User: This helical minibinder covers a patch of helix, strand and loop toward the C-terminal end of an N-acetyltransferase from Sphingomonas.

Target: MTAIAPSIVTQRLVLRAHRVEDHPACAALWGNNEVTRFIGGVPKSSQEAWFRILQYTGSWQLIGYGLWAICDRESGILIGEGGFSDFRRGIVALEGAPEIGWAFAQQAWGSGIASEAVSAMVAWVDVNLIASETRCLISDGNAASVKVATRNGYVACADLPDEARVFRRLRQAH

Starting binder: DKKEELLEEFEELAEEFLEKLENDEDLDEVYDEFVDEASDIFEEMDENGFSKSELSEVQKEYREINDEFDEKLDELERERER

Backbone model:
């Protein structure tokens, strides 16, 4: 029944639906090769960032979950994005569960921002989706993202070719 | 029996980890070992007939232990800044 991403407010963040006006900030985020180092390894074009915004909006509309724009609570500046997807990657270890993911601008790194956002996202899914678990795919060399995942309750459940692992988190009753 | 054995194994791992957090040890290495061993135990639980509800209760405890680790890291960082 959720047609758009609901707003979530945390200590330092606002998670909200993407807007047309987010395109320049998302393009800056995805055009930074340090951000994409472990997400395909190649910066995304401005057009690809635009298509991602349309994809997230469509995901919320069609399947009831998607990614949030993640903004600094005080300034309102978009500093990342994250949430749940059905990417249909053709990877058996990911089938049947919403896939969590996130990406943050470099100025947000090392401050607990990613973990704060993921904590809000997993709390949301426990209450709002029937899915028994969620999963994520993280490259082995991305130690920072592995720690964000494990600190939020994800555990490794499958090794993949190409030095990546699938993690899972079971739905928590509240 | 195997379910009780695995639950006891997880609790012993958790107790050992929390004790190491209070000792003068390399916390990054201690944490990495904890995560790896916990993942192995969860895999064994899955293979030995734990229901999703049973696994979810253990994962709740796992999350609480991770919250304690994060608090310990924050505490140590504040002390180093003095």
């Amino acid at each position: 029944m959720t047609a758009i991403a609901p707003s979530i407010v945390t200590q330092r963040l606002v998670l909200r639906a993407h807007r047309v006006e987010d395109h320049p900030a998302c393009a800056a985020l995805w055009g930074n090769n340090e951000v994409t180092r472990f997400i395909g390894g190649v910066p995304k074009s401005s057009q690809e960032a635009w298509f991602r915004i349309l994809q997230y909006t469509g995901s919320w509309q069609l399947i009831g979950y998607g990614l949030w724009a993640i903004c600094d609570r005080e300034s309102g500046i978009l500093i990342g994005e994250g949430g749940f997807s059905d990417f249909r990657r053709g990877i058996v270890a990911l089938e049947g569960a919403p896939e969590i993911g996130w990406a943050f601008a470099q100025q947000a790194w090392g401050s607990g921002i990613a973990s704060e956002a993921v904590s809000a996202m997993v709390a949301w899914v426990d209450v709002n989706l029937i899915a028994s678990e969620t999963r994520c795919l993280i490259s082995d060399g991305n130690a920072a993202s592995v720690k964000v995942a494990t600190r939020n309750g994800y555990v490794a459940c499958a090794d993949l070719p190409d030095e990546a692992r699938v993690f899972r988190r079971l739905r928590q009753a509240h | 029996d195997k379910k009780e054995e695995l639950l006891e194994e997880f609790e012993e791992l958790a107790e050992e980890f929390l004790e190491k957090l209070e000792n003068d040890e390399d916390l990054d290495e201690v944490y990495d070992e904890f995560v790896d061993e916990a993942s192995d135990i969860f895999e064994e639980m899955d293979e030995n007939g734990f229901s999703k509800s049973e696994l979810s209760e253990v994962q709740k405890e796992y999350r609480e232990i991770n919250d304690e680790f994060d608090e310990k890291l924050d505490e140590l960082e504040r002390e180093r800044e003095r």

How do they fit together?

Reply: The structures here are computed, and every effect comes from comparing predicted interfaces, with nothing measured. The binder's second and third helices lie across the target's Thr150, Val155 and Leu170. Around them, binder Asp28, Asp46, Lys52 and Asp70 form salt bridges with target Lys147, Arg168, Glu133 and Arg151, respectively. Each round mutates the incumbent, the best binder so far.

User: Do Ser56→Val and Gln59→Ile make the binder bind the target better?

Reply: No, it is predicted to bind far worse. In the third helix, Ser56 hydrogen-bonds to target Arg171 and Gln172, and Gln59 to the backbone of target Leu170. Neither branched, nonpolar replacement can make those bonds with its side chain. The variant has no reliable placement, and the blame cannot be divided.

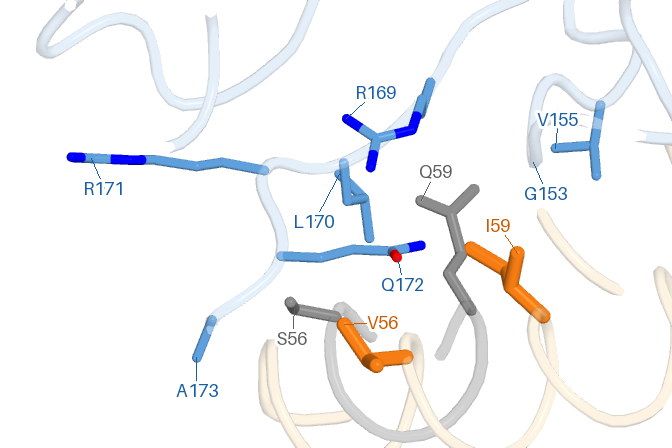
Ser56→Val and Gln59→Ile near target Leu170, Arg171 and Gln172, with old side chains gray, new ones orange and target residues blue. Dashes in these pictures mark polar contacts in a single prediction; some don't hold up in repeat predictions, and the text doesn't count them.

User: Tell me whether Ser56→Phe with Gln59→His improves affinity.

Reply: Yes, predicted affinity improves, and this becomes the incumbent. Phe56 trades serine's hydrogen bonds for contact with target Gln172 and His174, while His59 rests on target Leu170. Elsewhere, binder Asp32 gains a salt bridge to target Lys147, and binder Arg63 loses its hydrogen bonds. Flat rings may cover this surface well, though neither mutation can be credited alone.

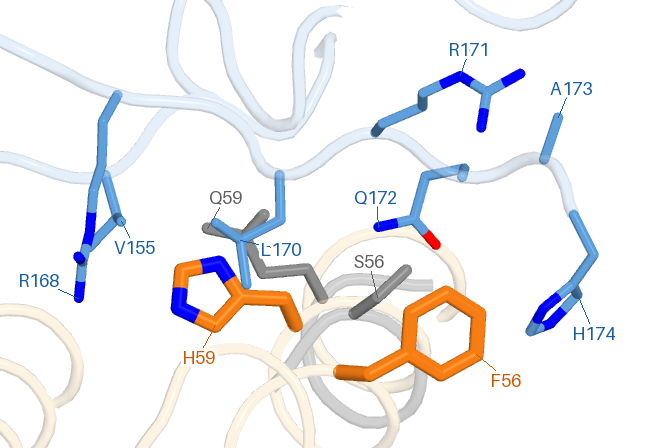
Ser56→Phe and Gln59→His beside target Leu170, Gln172 and His174.

User: Would the Asn66→Tyr variant bind more weakly than the incumbent, or more strongly?

Reply: Much more weakly, the prediction suggests. Asn66, further along the third helix, hydrogen-bonds to the backbone of target Thr150 and lies against target Arg151. With tyrosine, no dependable complex emerges, perhaps because the ring is too bulky.

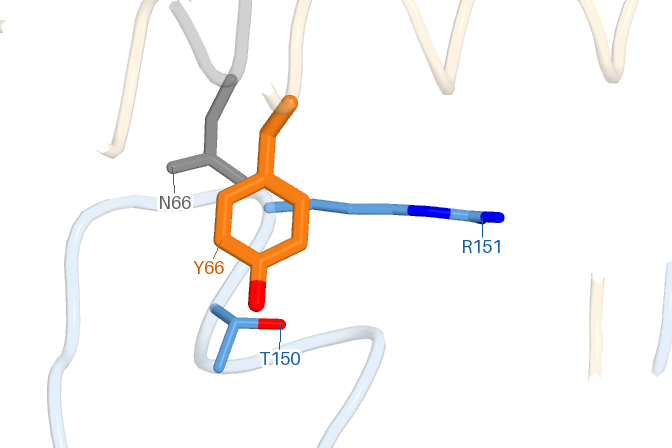
Asn66→Tyr next to target Thr150 and Arg151.

User: Does Asn66→Gly improve binding, or is it a liability?

Reply: It is a large predicted liability. Glycine loses the bond to target Thr150 and only grazes Arg151, and new contacts from binder Arg63 do not compensate. Glycine also tends to destabilize helices. The position seems to need filling, but within limits.

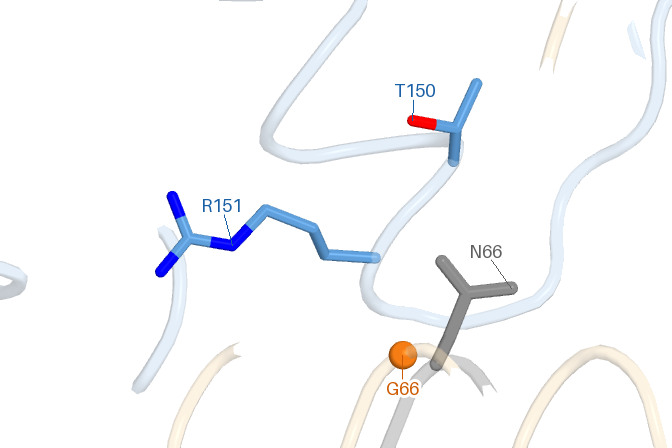
Asn66→Gly with target Thr150 and Arg151.

User: Does Asp46→Glu make it bind better?

Reply: No, modelled binding is far worse. Either acid reaches from the second helix to form a salt bridge with target Arg168. However, binder Lys52, Phe56 and Asn66 lose contacts with target Leu170, His174 and Thr150, respectively, while others form. The extra methylene may nudge the binder out of position.

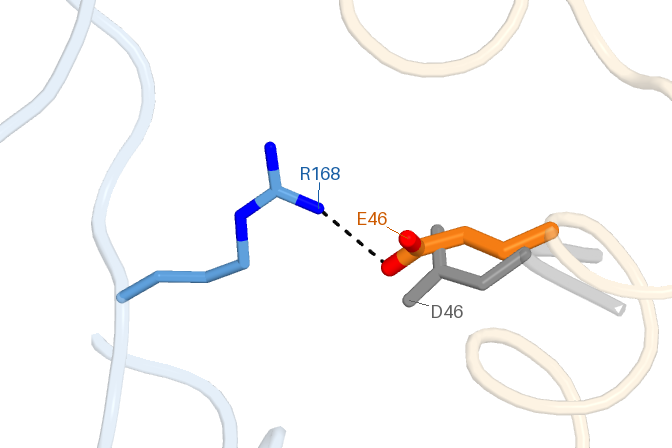
Asp46→Glu facing target Arg168.

User: Can you say whether Leu55→Glu with Tyr62→Ser improves affinity?

Reply: No, computed affinity drops sharply, and the binder's position becomes uncertain. Both are third-helix residues. Leu55 only brushes target Arg168 and Leu170, but Tyr62 covers target Gly153 and Val155 and hydrogen-bonds to the Tyr154 backbone. Serine is probably too short for that job, although the added charge at 55 may also hurt.

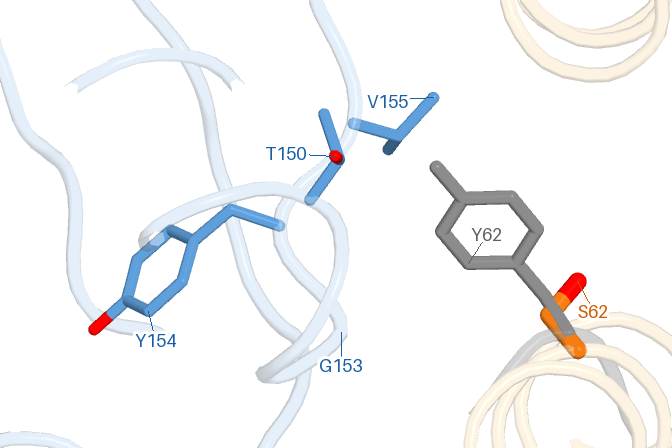
Tyr62→Ser, laid onto the earlier pose, near target Gly153, Tyr154 and Val155.

User: Would Asn66→Lys bind more weakly or more strongly?

Reply: Far more weakly, by prediction, with no trustworthy arrangement on the target. Lysine replaces the compact amide that bonds to target Thr150 with a long, positive side chain. Crowding and repulsion from target Arg151 are both plausible causes.

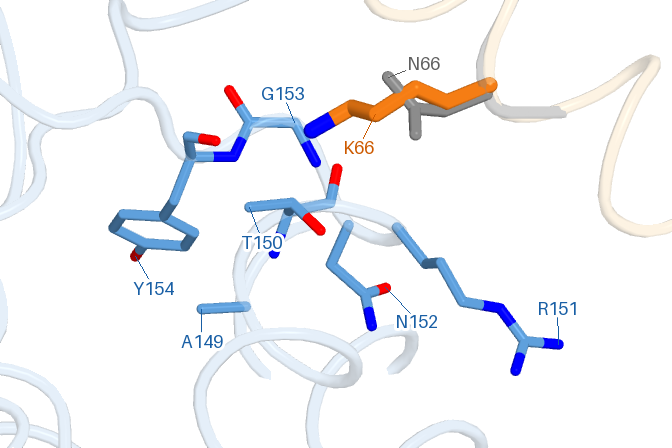
Asn66→Lys, laid onto the earlier pose, beside target Thr150 and Arg151.

User: Is Tyr62→Met an improvement or a liability?

Reply: A severe predicted liability, leaving the docking unresolved. Methionine is hydrophobic, but has neither a flat ring to cover target Gly153 and Val155 nor a hydroxyl for the Tyr154 backbone. Greasiness alone appears insufficient.

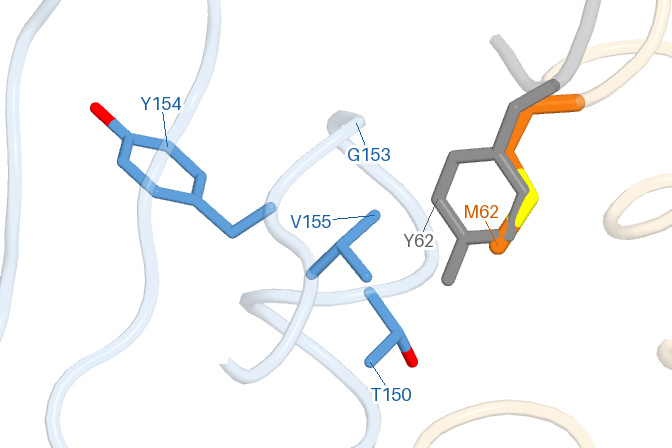
Tyr62→Met near target Gly153, Tyr154 and Val155.

User: Does Phe56→Tyr make it bind better?

Reply: No, predicted binding stays about the same, so Phe56 remains. Tyrosine keeps the contact with target Gln172, gives up His174 and adds a hydrogen bond to the Ala173 backbone. The target's tail seems to accept either ring.

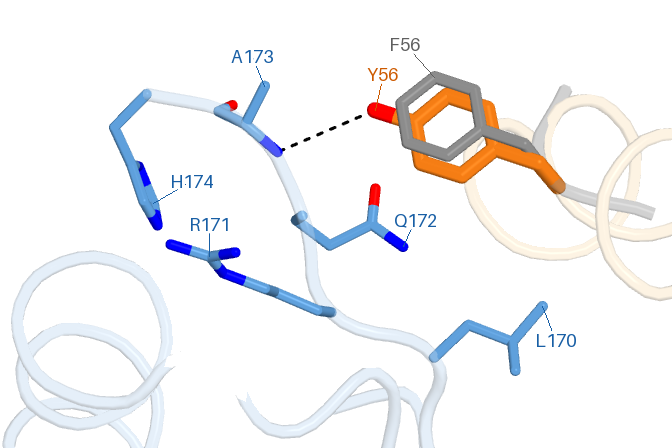
Phe56→Tyr alongside target Gln172, Ala173 and His174.

User: Tell me whether Arg63→Val improves affinity.

Reply: Yes, modelled affinity improves, and Val63 joins Phe56 and His59 in the incumbent. Arg63, on the third helix, sits near the like charge of target Arg169. Valine removes that pairing and touches target Gln172. Binder Phe56 leaves target His174, but binder His59 gains a hydrogen bond to the target's Gly153 backbone and contact with Val155 and Arg169. Relieving the repulsion probably lets the histidine settle in.

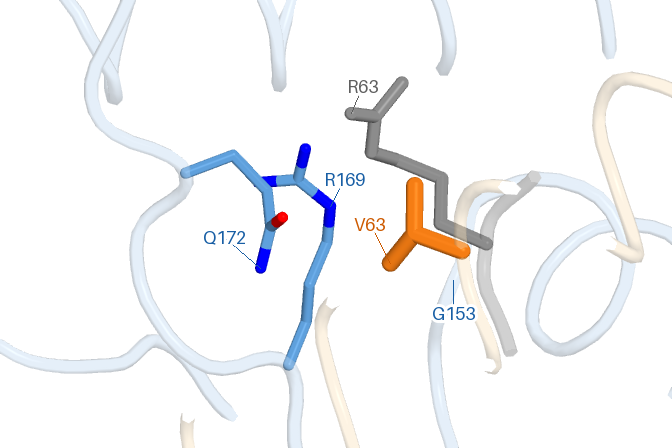
Arg63→Val near target Gly153, Arg169 and Gln172.

User: Would Tyr31→Phe with Glu43→Leu bind more weakly or more strongly?

Reply: Much more weakly, as modelled. Both lie on the second helix. Phe31 still leans on target Arg151, but loses tyrosine's hydrogen bonds to Thr150 and the Arg151 backbone. Leu43 reaches target Cys157, where glutamate has no lasting partner. Binder Lys52 also loses its salt bridge. The missing hydroxyl is a reasonable suspect, though it is not tested alone.

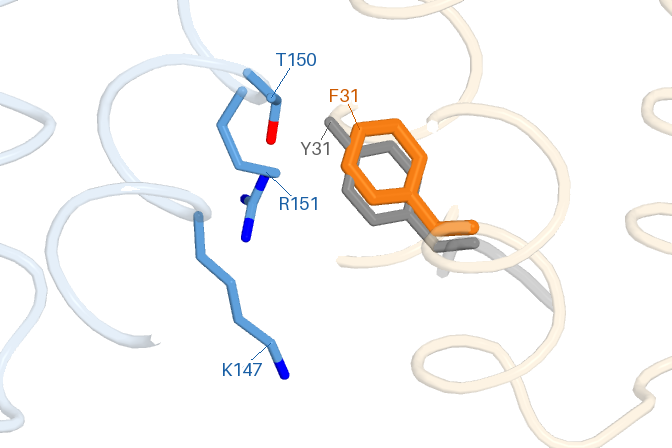
Tyr31→Phe beside target Lys147, Thr150 and Arg151.

User: With Val63 in place, does Asp46→Glu improve binding, or is it a liability?

Reply: It is a predicted liability, plain though less severe than before. The bridge to target Arg168 survives, but the one between binder Lys52 and target Glu133 goes. Again, the longer acid may disturb the fit nearby.

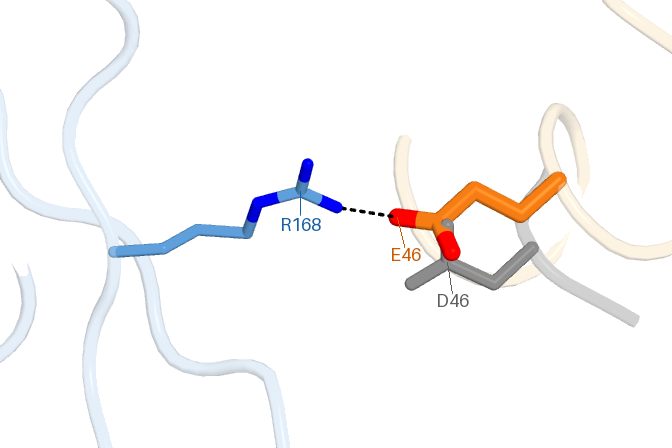
Asp46→Glu opposite target Arg168.

User: Do His59→Asn and Asn66→Lys make it bind better?

Reply: No, computed binding is far worse, and the complex is poorly defined. His59 bonds to the backbones of target Gly153 and Leu170 and nestles among Val155, Arg169 and Leu170, a span asparagine may not manage. But Lys66, facing target Arg151, is already damaging alone in the previous incumbent, so this says little about Asn59.

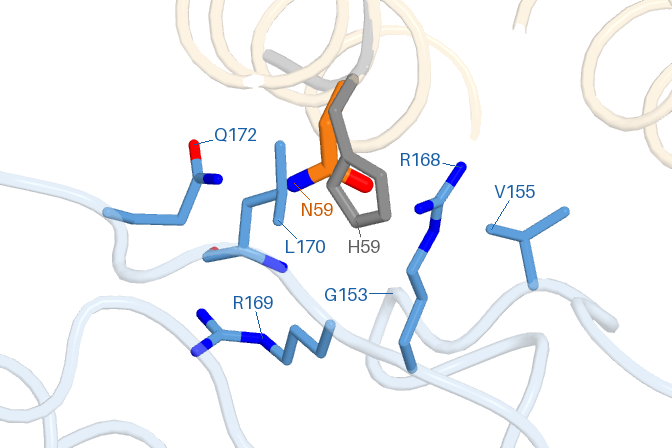
His59→Asn, laid onto the earlier pose, among target Gly153, Val155, Arg169 and Leu170.

User: Can you say whether Asp36→Glu improves affinity?

Reply: No, predicted affinity is steady, and Asp36 stays. This second-helix aspartate has no stable partner, whereas glutamate reaches target Arg165. Binder Asp28 also pairs with target Lys147. Such bridges may be too exposed to water to add much.

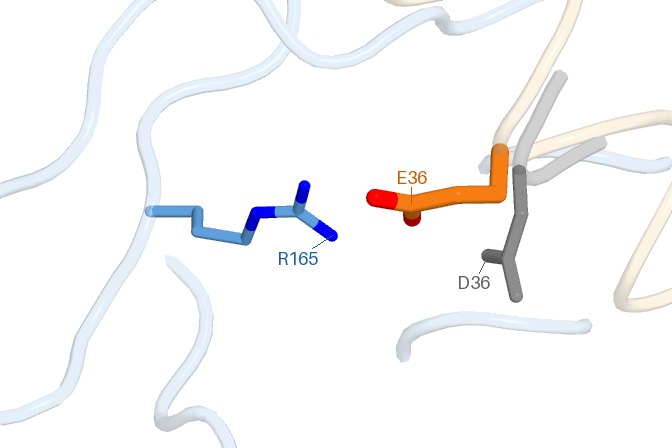
Asp36→Glu with target Arg165.

User: Would Asp46→Glu with Leu73→Ile bind more weakly or more strongly?

Reply: Far more weakly, the prediction says. Glu46 keeps the bridge to target Arg168, and third-helix residue 73 only skims target Arg151 in either form. Binder Asp28 and Tyr31 even gain interactions, so the contacts do not explain the drop. It does agree with the earlier Glu46 rounds.

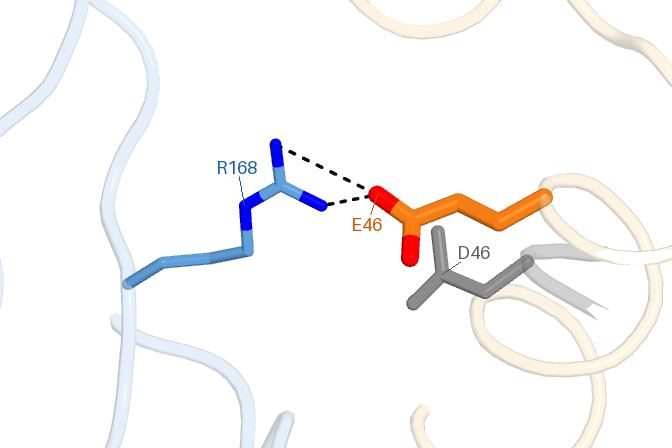
Asp46→Glu near target Arg168.

User: Does Asn66→Lys alone improve this incumbent, or is it a liability?

Reply: It is a large predicted liability, again without a credible placement. In this incumbent Asn66 rests against target Arg151 without its earlier hydrogen bond, which suggests that size and charge matter beyond that bond.

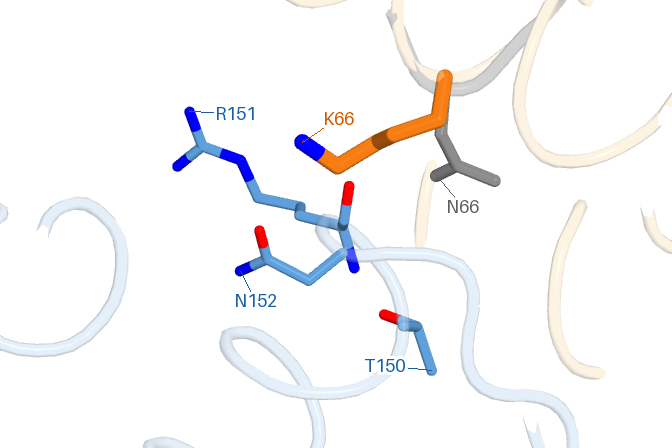
Asn66→Lys, laid onto the earlier pose, near target Thr150, Arg151 and Asn152.

User: Do Tyr31→Phe and Asp70→Val make it bind better?

Reply: No, modelled binding is far worse, and the binder shifts. Phe31 loses tyrosine's hydrogen bonds and moves to target Val146 and Lys147. Val70, on the third helix, touches target Lys147 and Arg151 but cannot keep aspartate's salt bridge to Arg151. Binder Asp32 switches to target Arg165, and binder Val35 and Lys52 lose their partners. Together, the mutations probably remove polar anchors that hold the alignment.

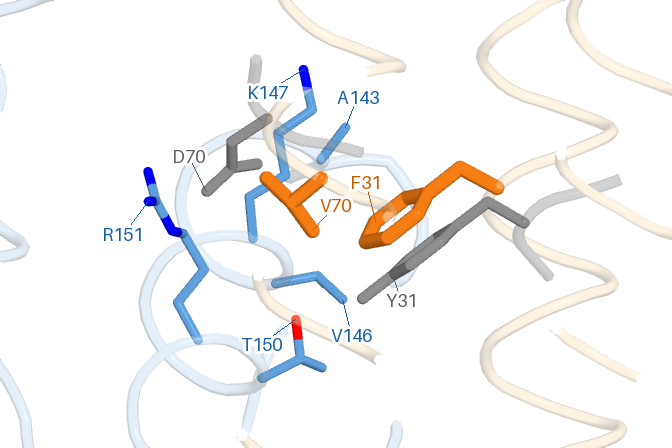
Tyr31→Phe and Asp70→Val, with the old binder laid onto the new pose, near target Val146, Lys147 and Arg151.

User: Which design comes out best, and what does this target want?

Reply: The best carries Ser56→Phe, Gln59→His and Arg63→Val. It has a confidently modelled interface and is predicted to bind far better than the start.

Final binder: DKKEELLEEFEELAEEFLEKLENDEDLDEVYDEFVDEASDIFEEMDENGFSKSELFEVHKEYVEINDEFDEKLDELERERER

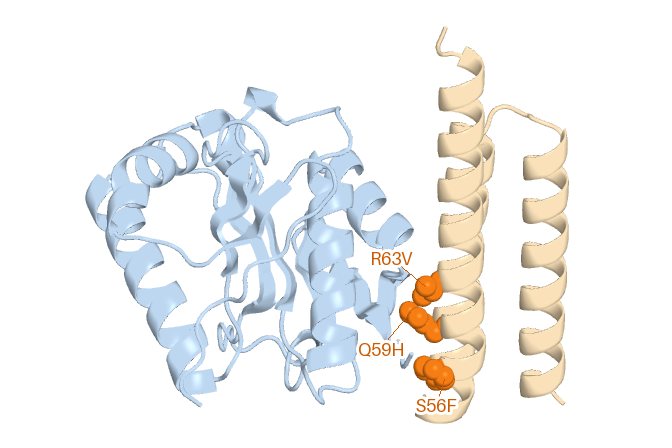
The final complex, with the target pale blue, the binder pale orange and the side chains that differ from the start as orange spheres.

Reply: The predictions favor rings along the binder's third helix: Phe or Tyr at 56 near target Leu170 and the tail, His59 bonding to the target backbone, and Tyr62 over target Gly153 and Val155. They prefer small, uncharged valine to arginine at 63, near target Arg169.

Around target Thr150 and Arg151, they favor compact Asn66, along with Tyr31 and Asp70, although those two are only changed in paired mutations. Binder Val35, Phe42 and Phe69 supply nonpolar contact, and Asp32 and Lys52 pair with target Lys147 and Glu133, all untested by mutation. Facing target Arg168, the shorter acid, Asp46, is consistently preferred.

They argue against Tyr, Gly or Lys at 66, Met at 62, Glu at 46, and the combination of Val56 and Ile59. An extra peripheral salt bridge brings no clear predicted gain, so side-chain shape and reach appear to matter as much as matching charge.